Mutations in a minibinder against a DUF2147 domain-containing protein

The target was a DUF2147 domain-containing protein from Pseudomonadota.

Target sequence: MIRRLSLALASLSLLTVATAGHTATPTAPVAPAAPAPKAAVDLNSPIGLWETIDDETKKPKSIVRLYDQGGVISGKVEKLLNRPAGDENPLCTECSDERKDKPILGMVIMWGMKKSEDGWEDGKIFDPKKGKTYSCQFKLAEGGKKLEVRGYIGVVALGRTQTWNRVQ

Starting binder sequence: NKEAEAAVEDLVEKVMGSETEEAVRRVYREAVRLGVSSLLVARMRKVRREARANSKKSPEVAEILEQAIELLEVLEEAHAEYLAQ

Modelled complex:
């Protein structure tokens, strides 16, 4: 009869280990270098770093980097947040393709996002926890500080929306 | 409003996963208890409308259309009965 709607645009979370390479030897530079200029954030662009929220715990789960590839937006898991000790780098055990048992960290989970009048559309988003790919569209909100990401099955009305927070 | 929309999205998932008329009617009764029965029916009509507009482009969408037609017959019947009370 009926397909079950299973919509979790959930990315896995992993705690990031910041390695201490900060202790310089006494031979470190005599004067600190001036801070390098950083590229300005374009609040009208989805390109950048986005924090995702776990729907169940309501805590940050991942940082996803969105990037342009020939005018089409893709996204990869750049960082996992709030992972349990001993499970900091989970594998995609639910994947059924060449990604089976590959690390979630660094995985491309969003692709094919094409600019439209009202946002970006016609792409896909992958949930590595469930091993499932959904159709995807997204738009910027709150002056570019939020990304409203909708994953759906077949038609847009059959879906769920999550809000991601811009980090960078 | 956001809470109502999330509840409706959950109920749509339950409707689309229902295998019997009784299961659909149980979901409808839950929608009444949550105060979102009209929103549930409206969202299912939107699913059917979008699926109808796109059914020739995808076998998946054509299947969604057939499911939505069947499920809405039950939901609209339940809704009409409720409104008549």
């Amino acid at each position: 009869m009926i397909r079950r709607l299973s919509l979790a645009l959930a990315s896995l979370s992993l705690l990031t280990v910041a390695t201490a390479g900060h202790t310089a030897t006494p031979t470190a530079p005599v004067a600190p270098a001036a801070p390098a200029p950083k590229a300005a954030v374009d609040l009208n662009s989805p390109i950048g770093l986005w924090e995702t929220i776990d729907d169940e715990t309501k805590k940050p789960k991942s940082i996803v980097r969105l990037y342009d590839q020939g005018g089409v937006i893709s996204g990869k898991v750049e960082k996992l947040l709030n992972r349990p000790a001993g499970d900091e780098n989970p594998l995609c055990t639910e994947c059924s393709d060449e990604r089976k048992d590959k690390p979630i960290l660094g995985m491309v989970i969003m692709w094919g996002m094409k600019k439209s009048e009202d946002g970006w559309e016609d792409g896909k988003i992958f949930d590595p926890k469930k091993g499932k790919t959904y159709s995807c569209q997204f738009k910027l909100a709150e002056g570019g500080k939020k990304l409203e990401v909708r994953g759906y099955i077949g038609v847009v009305a059959l879906g769920r929306t999550q809000t991601w927070n811009r980090v960078q | 409003n956001k809470e109502a929309e999330a509840a409706v999205e959950d109920l749509v998932e339950k409707v689309m996963g229902s295998e019997t008329e009784e299961a659909v009617r149980r979901v409808y009764r839950e929608a009444v208890r949550l105060g979102v029965s009209s929103l549930l029916v409206a969202r299912m009509r939107k699913v059917r409308r979008e699926a109808r507009a796109n059914s020739k482009k995808s076998p998946e969408v054509a299947e969604i259309l057939e499911q939505a037609i069947e499920l809405l017959e039950v939901l609209e019947e339940a809704h009409a009965e409720y409104l008549a009370q």

None of these binders was made or assayed, so every structure and outcome is a prediction.

The first candidate changed binder isoleucine 64 to histidine, which was predicted to leave the binder far less able to bind the target. Ile64, in helix 4, had rested against the target's loop residues Ile153 and Leu158. With histidine there, the binder could not be placed reliably. A polar ring was probably a poor partner for two aliphatic side chains. The starting design remained the current lead.

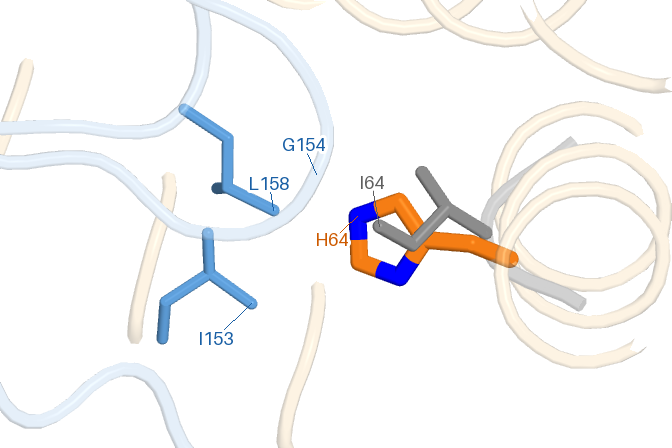
Isoleucine 64 to histidine is overlaid on the earlier pose, with the old side chain gray, the new one orange and target Ile153, Gly154 and Leu158 blue. Throughout, dashed lines are the polar contacts of just the one model drawn; the text counts only contacts that most of the models share.

Mutating binder alanine 51 to leucine severely impaired modelled binding. Ala51, in helix 3, had only grazed target Val155, and the variant had no dependable binding position. So faint a contact explained little, although leucine may have been too bulky for the space an alanine had occupied. The mutation was dropped.

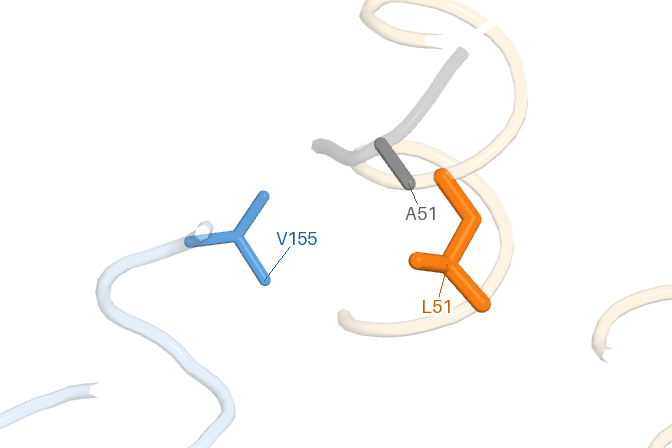
Alanine 51 to leucine is overlaid on the earlier pose beside target Val155.

The candidate changing binder tyrosine 82 to glutamate was computed to engage the target far less strongly than the current lead did. Tyr82, in helix 4, had made no consistent contact with the target, yet its replacement left no convincing complex. The contacts did not explain this, though the aromatic ring may have supported the binder's own fold. Tyrosine stayed.

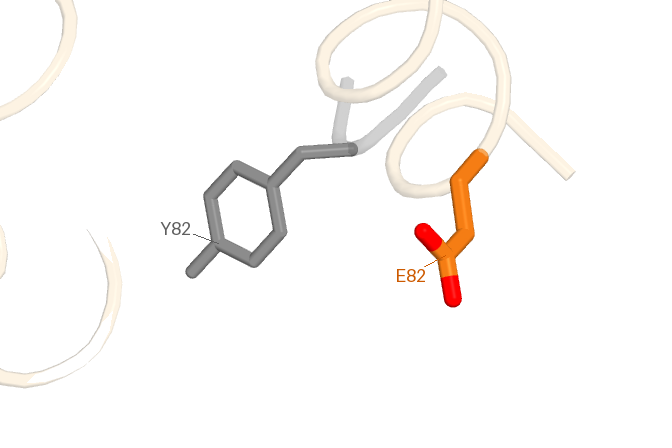
Tyrosine 82 to glutamate is overlaid on the earlier pose, with no target residue near enough to draw.

According to the prediction, changing binder glutamate 50 to leucine probably lowered affinity by a large margin. From helix 3, Glu50 had lain against target Val155 and Ala157 and hydrogen-bonded to the backbone of target Val156 and Ala157. The variant could not be positioned with any certainty. Even a hydrophobic loop has polar backbone groups, and leucine's inability to pair with them was a plausible cause. The current lead was unchanged.

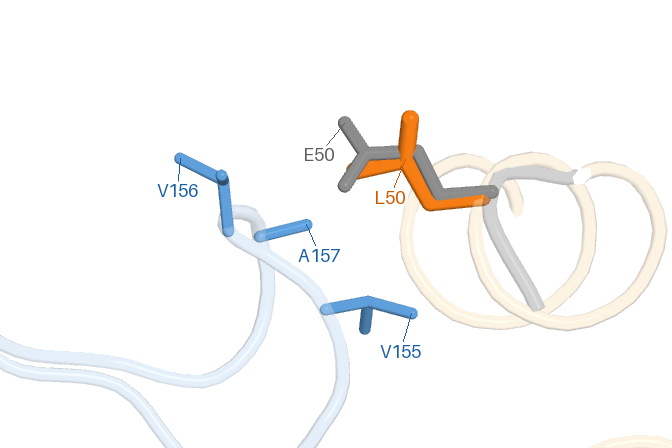
Glutamate 50 to leucine is overlaid on the earlier pose beside target Val155, Val156 and Ala157.

Relative to the current lead, mutating binder leucine 71 to histidine was expected to benefit binding. Leu71, in helix 4, had lacked a stable target partner, whereas His71 lay against target Ile2. The binder also shifted on the target, so the gain may have come from the new placement as much as from that contact. This candidate became the current lead.

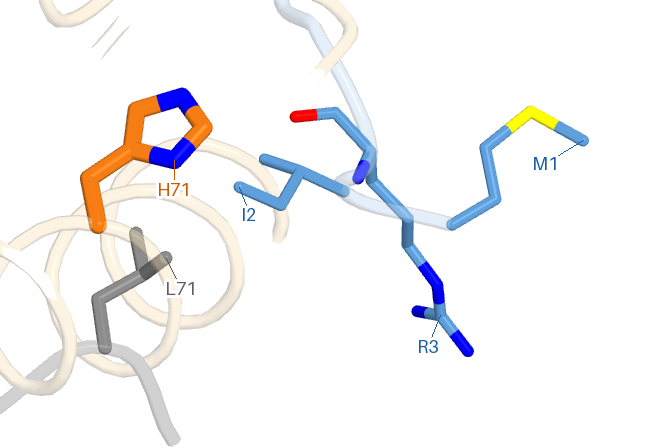
Leucine 71 to histidine is shown with target Met1, Ile2 and Arg3.

Changing binder glutamate 60 to arginine was predicted to leave the binder about as able to bind as before. Glu60, in helix 4, had brushed target Ile153 and Gly154, while Arg60 brushed only Ile153. Neither formed a salt bridge with the target, which may be why reversing the charge mattered so little. The mutation was not kept.

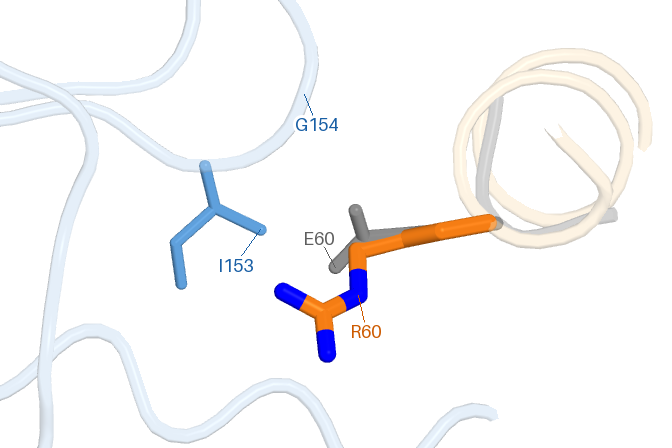
Glutamate 60 to arginine is shown with target Ile153 and Gly154.

The mutation of binder glutamate 13 to leucine improved computed binding. In the current lead, Glu13 in helix 1 had touched target Leu9 and formed a salt bridge with target Arg160. Leu13 instead settled against target Leu158. Exposed salt bridges often contribute little because both charges are already well solvated, so covering a hydrophobic side chain may have been the better trade. This candidate, carrying Leu13 and His71, became the current lead.

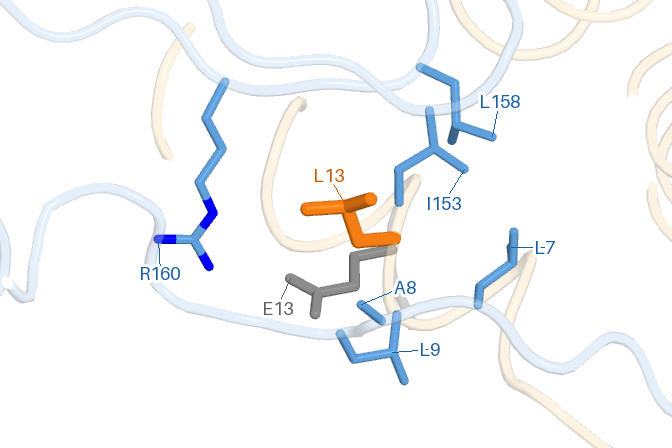
Glutamate 13 to leucine is shown with target residues including Leu9, Ile153, Leu158 and Arg160.

In the model, changing binder glutamate 60 to serine probably reduced affinity sharply. Glu60 had only skimmed target Ile153 and Gly154, but the serine variant had no trustworthy placement. Those light contacts could not account for so large a loss. The current lead kept its glutamate.

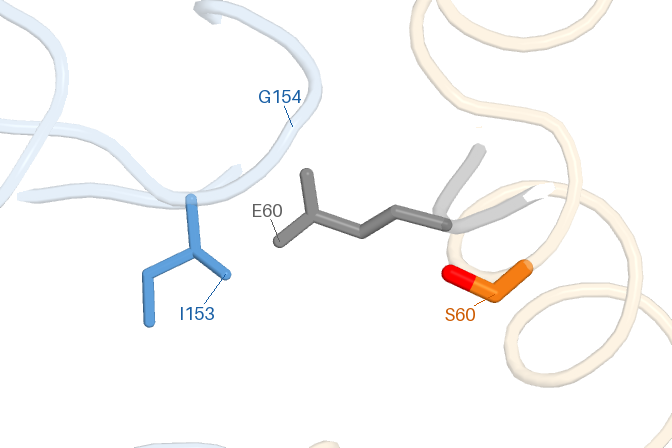
Glutamate 60 to serine is overlaid on the earlier pose beside target Ile153 and Gly154.

Mutating binder methionine 16 to phenylalanine was expected to be roughly neutral for binding, compared with the current lead. Met16, in helix 1, had leaned on target Leu158. Phe16 preserved that contact and also reached target Leu5, but binder Glu9 lost its packing against target Arg160. The gain and loss may have offset each other, and methionine was retained.

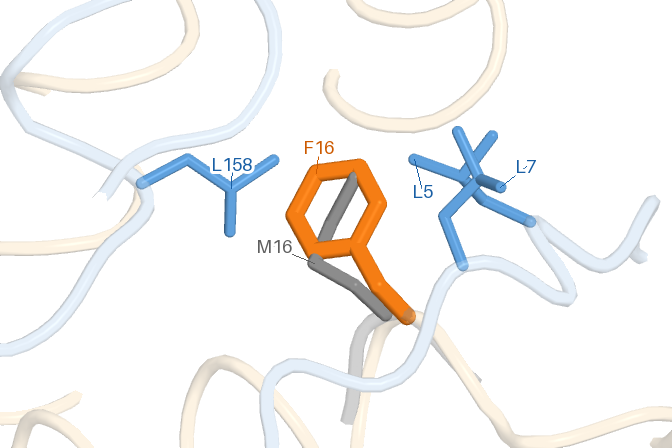
Methionine 16 to phenylalanine is shown with target Leu5, Leu7 and Leu158.

The candidate changing binder glutamate 9 to aspartate was predicted to engage the target more strongly than the current lead did. Glu9, in helix 1, had formed a salt bridge with target Arg150, lain against target Arg160 and hydrogen-bonded to the backbone of target Thr161. Asp9 kept the first two interactions, gave up the hydrogen bond and added packing against target Gly159. Elsewhere, binder Val47 lost contact with target Leu158, and binder Val61 with target Val155.

Aspartate carries the same charge on a side chain one carbon shorter, so it may have fitted more closely against the target's strands, with less flexibility to lose on binding. Asp9 joined Leu13 and His71 in the current lead.

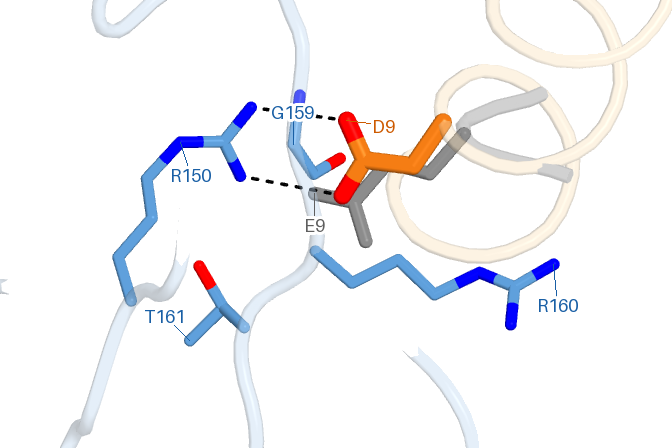
Glutamate 9 to aspartate is shown with target Arg150, Gly159, Arg160 and Thr161.

Changing binder valine 24 to threonine left the modelled ability to bind about the same. Val24, in helix 2, had just reached target Ile2. Thr24 made no lasting target contact, while binder Met16 gained one with target Leu5. A polar side chain of similar size seemed tolerable at this peripheral position, but it was not carried forward.

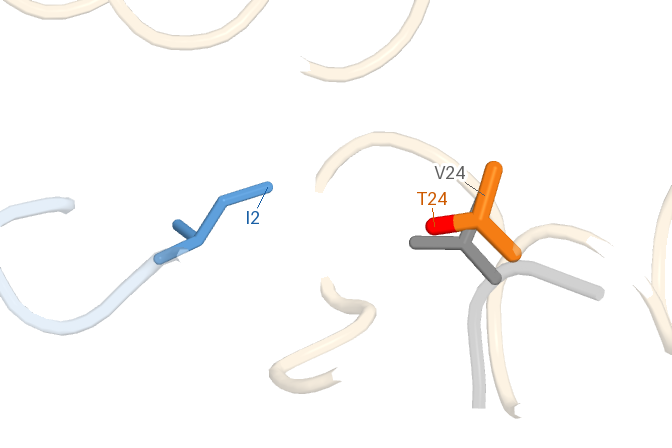
Valine 24 to threonine is shown with target Ile2.

Mutating binder glutamate 60 to glycine hardly moved predicted binding. The glancing contacts with target Ile153 and Gly154 disappeared, suggesting that they were dispensable. Glycine generally favors helices even less than serine does, so simple helix weakening was an unsatisfying explanation for the serine result, although the two were tried on different leads. That result remained unexplained, and Glu60 stayed.

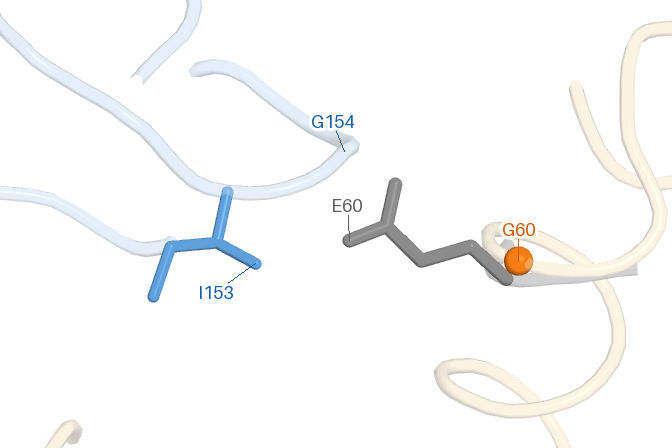
Glutamate 60 to glycine is shown with target Ile153 and Gly154.

The candidate returning binder histidine 71 to leucine was computed to engage the target about as strongly as the current lead did. The contact between His71 and target Ile2 vanished, as did those of binder Val74 with target Ile2 and binder Ile64 with target Ile153. The contacts did not explain why these losses cost so little. Histidine's earlier advantage may have depended on its background, fading once binder Leu13 and Asp9 were present. The current lead retained His71.

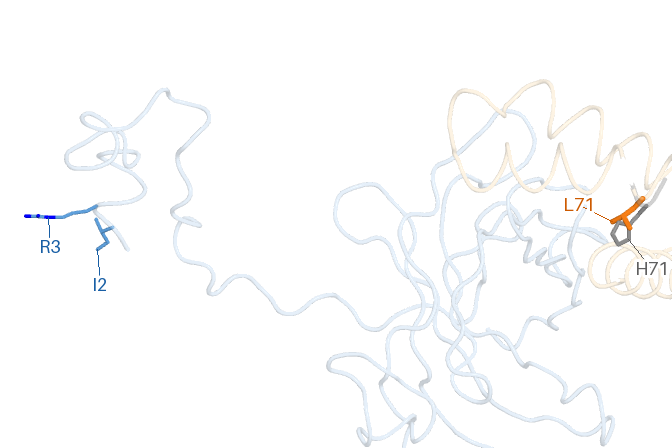
Histidine 71 to leucine is shown with target Ile2 and Arg3.

By the prediction, changing binder glutamate 50 to glutamine probably did little to affinity. Gln50 preserved both the packing against target Val155 and Ala157 and the hydrogen bonds to the backbone of target Val156 and Ala157, though binder Val74 lost touch with target Ile2. Set beside the leucine variant, this suggested that position 50 needed hydrogen bonding more than negative charge. Glutamate remained in the current lead.

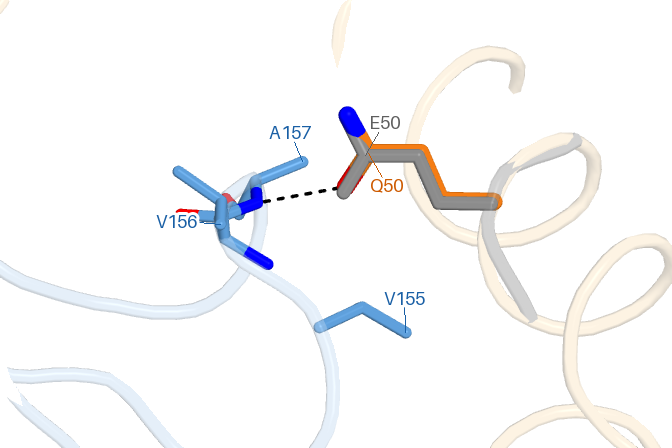
Glutamate 50 to glutamine is shown with target Val155, Val156 and Ala157.

Against the current lead, mutating binder threonine 20 to phenylalanine was expected to be essentially neutral for binding. Thr20, in a loop, had lightly touched target Ile2, and Phe20 found no regular partner on the target. The larger hydrophobic surface apparently offered nothing without something to cover, and the mutation was left out.

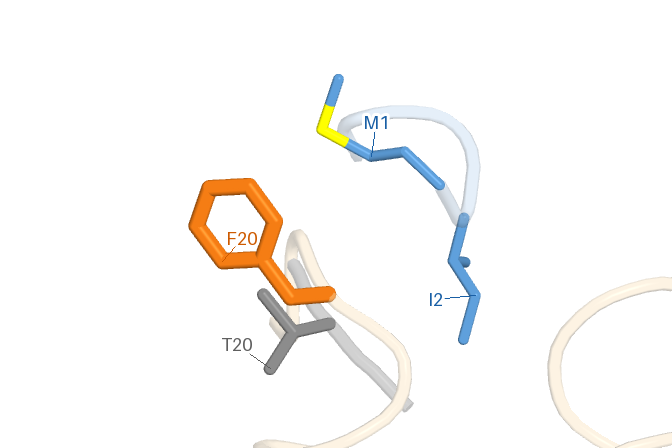
Threonine 20 to phenylalanine is shown with target Met1 and Ile2.

The best design overall combined glutamate 9 to aspartate, glutamate 13 to leucine and leucine 71 to histidine. It ranked far above the starting design in the predictions, and its interface was modelled with confidence.

Final binder sequence: NKEAEAAVDDLVLKVMGSETEEAVRRVYREAVRLGVSSLLVARMRKVRREARANSKKSPEVAEILEQAIEHLEVLEEAHAEYLAQ

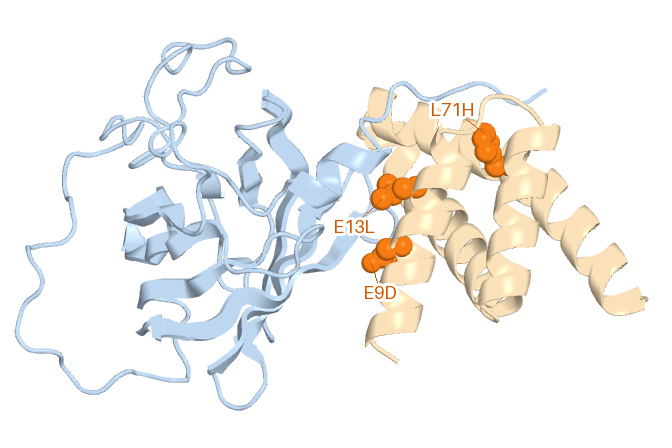
The whole final complex is shown with the target pale blue, the binder pale orange and the side chains that differ from the start as orange spheres.

The predictions favored a binder that met the target's loop from Ile153 to Leu158 with both hydrophobic packing and backbone hydrogen bonds. Binder Leu13, Met16 and Ile64 gathered around target Leu158, with leucine preferred to glutamate at position 13 and phenylalanine tolerated at 16. Binder Lys46, Val47 and Val61 also lined the loop, while position 50 was best served by glutamate or glutamine, either of which could pair with its backbone.

Along the target's strands, the favored design used complementary charges. Binder Asp9 paired with target Arg150 and was preferred to the longer glutamate. Binder Asp10 paired with target Arg160 and binder Lys2 with target Glu148, though neither was varied. Binder helix 4 also met the target's N-terminal segment, where His71 helped in one background but appeared dispensable in another.

The predictions disfavored histidine at binder position 64, leucine at 50 or 51 and, for reasons the contacts did not reveal, serine at 60 and glutamate at 82. The other mutations at the fringe of the interface, at binder positions 20, 24 and 60, offered no predicted gain.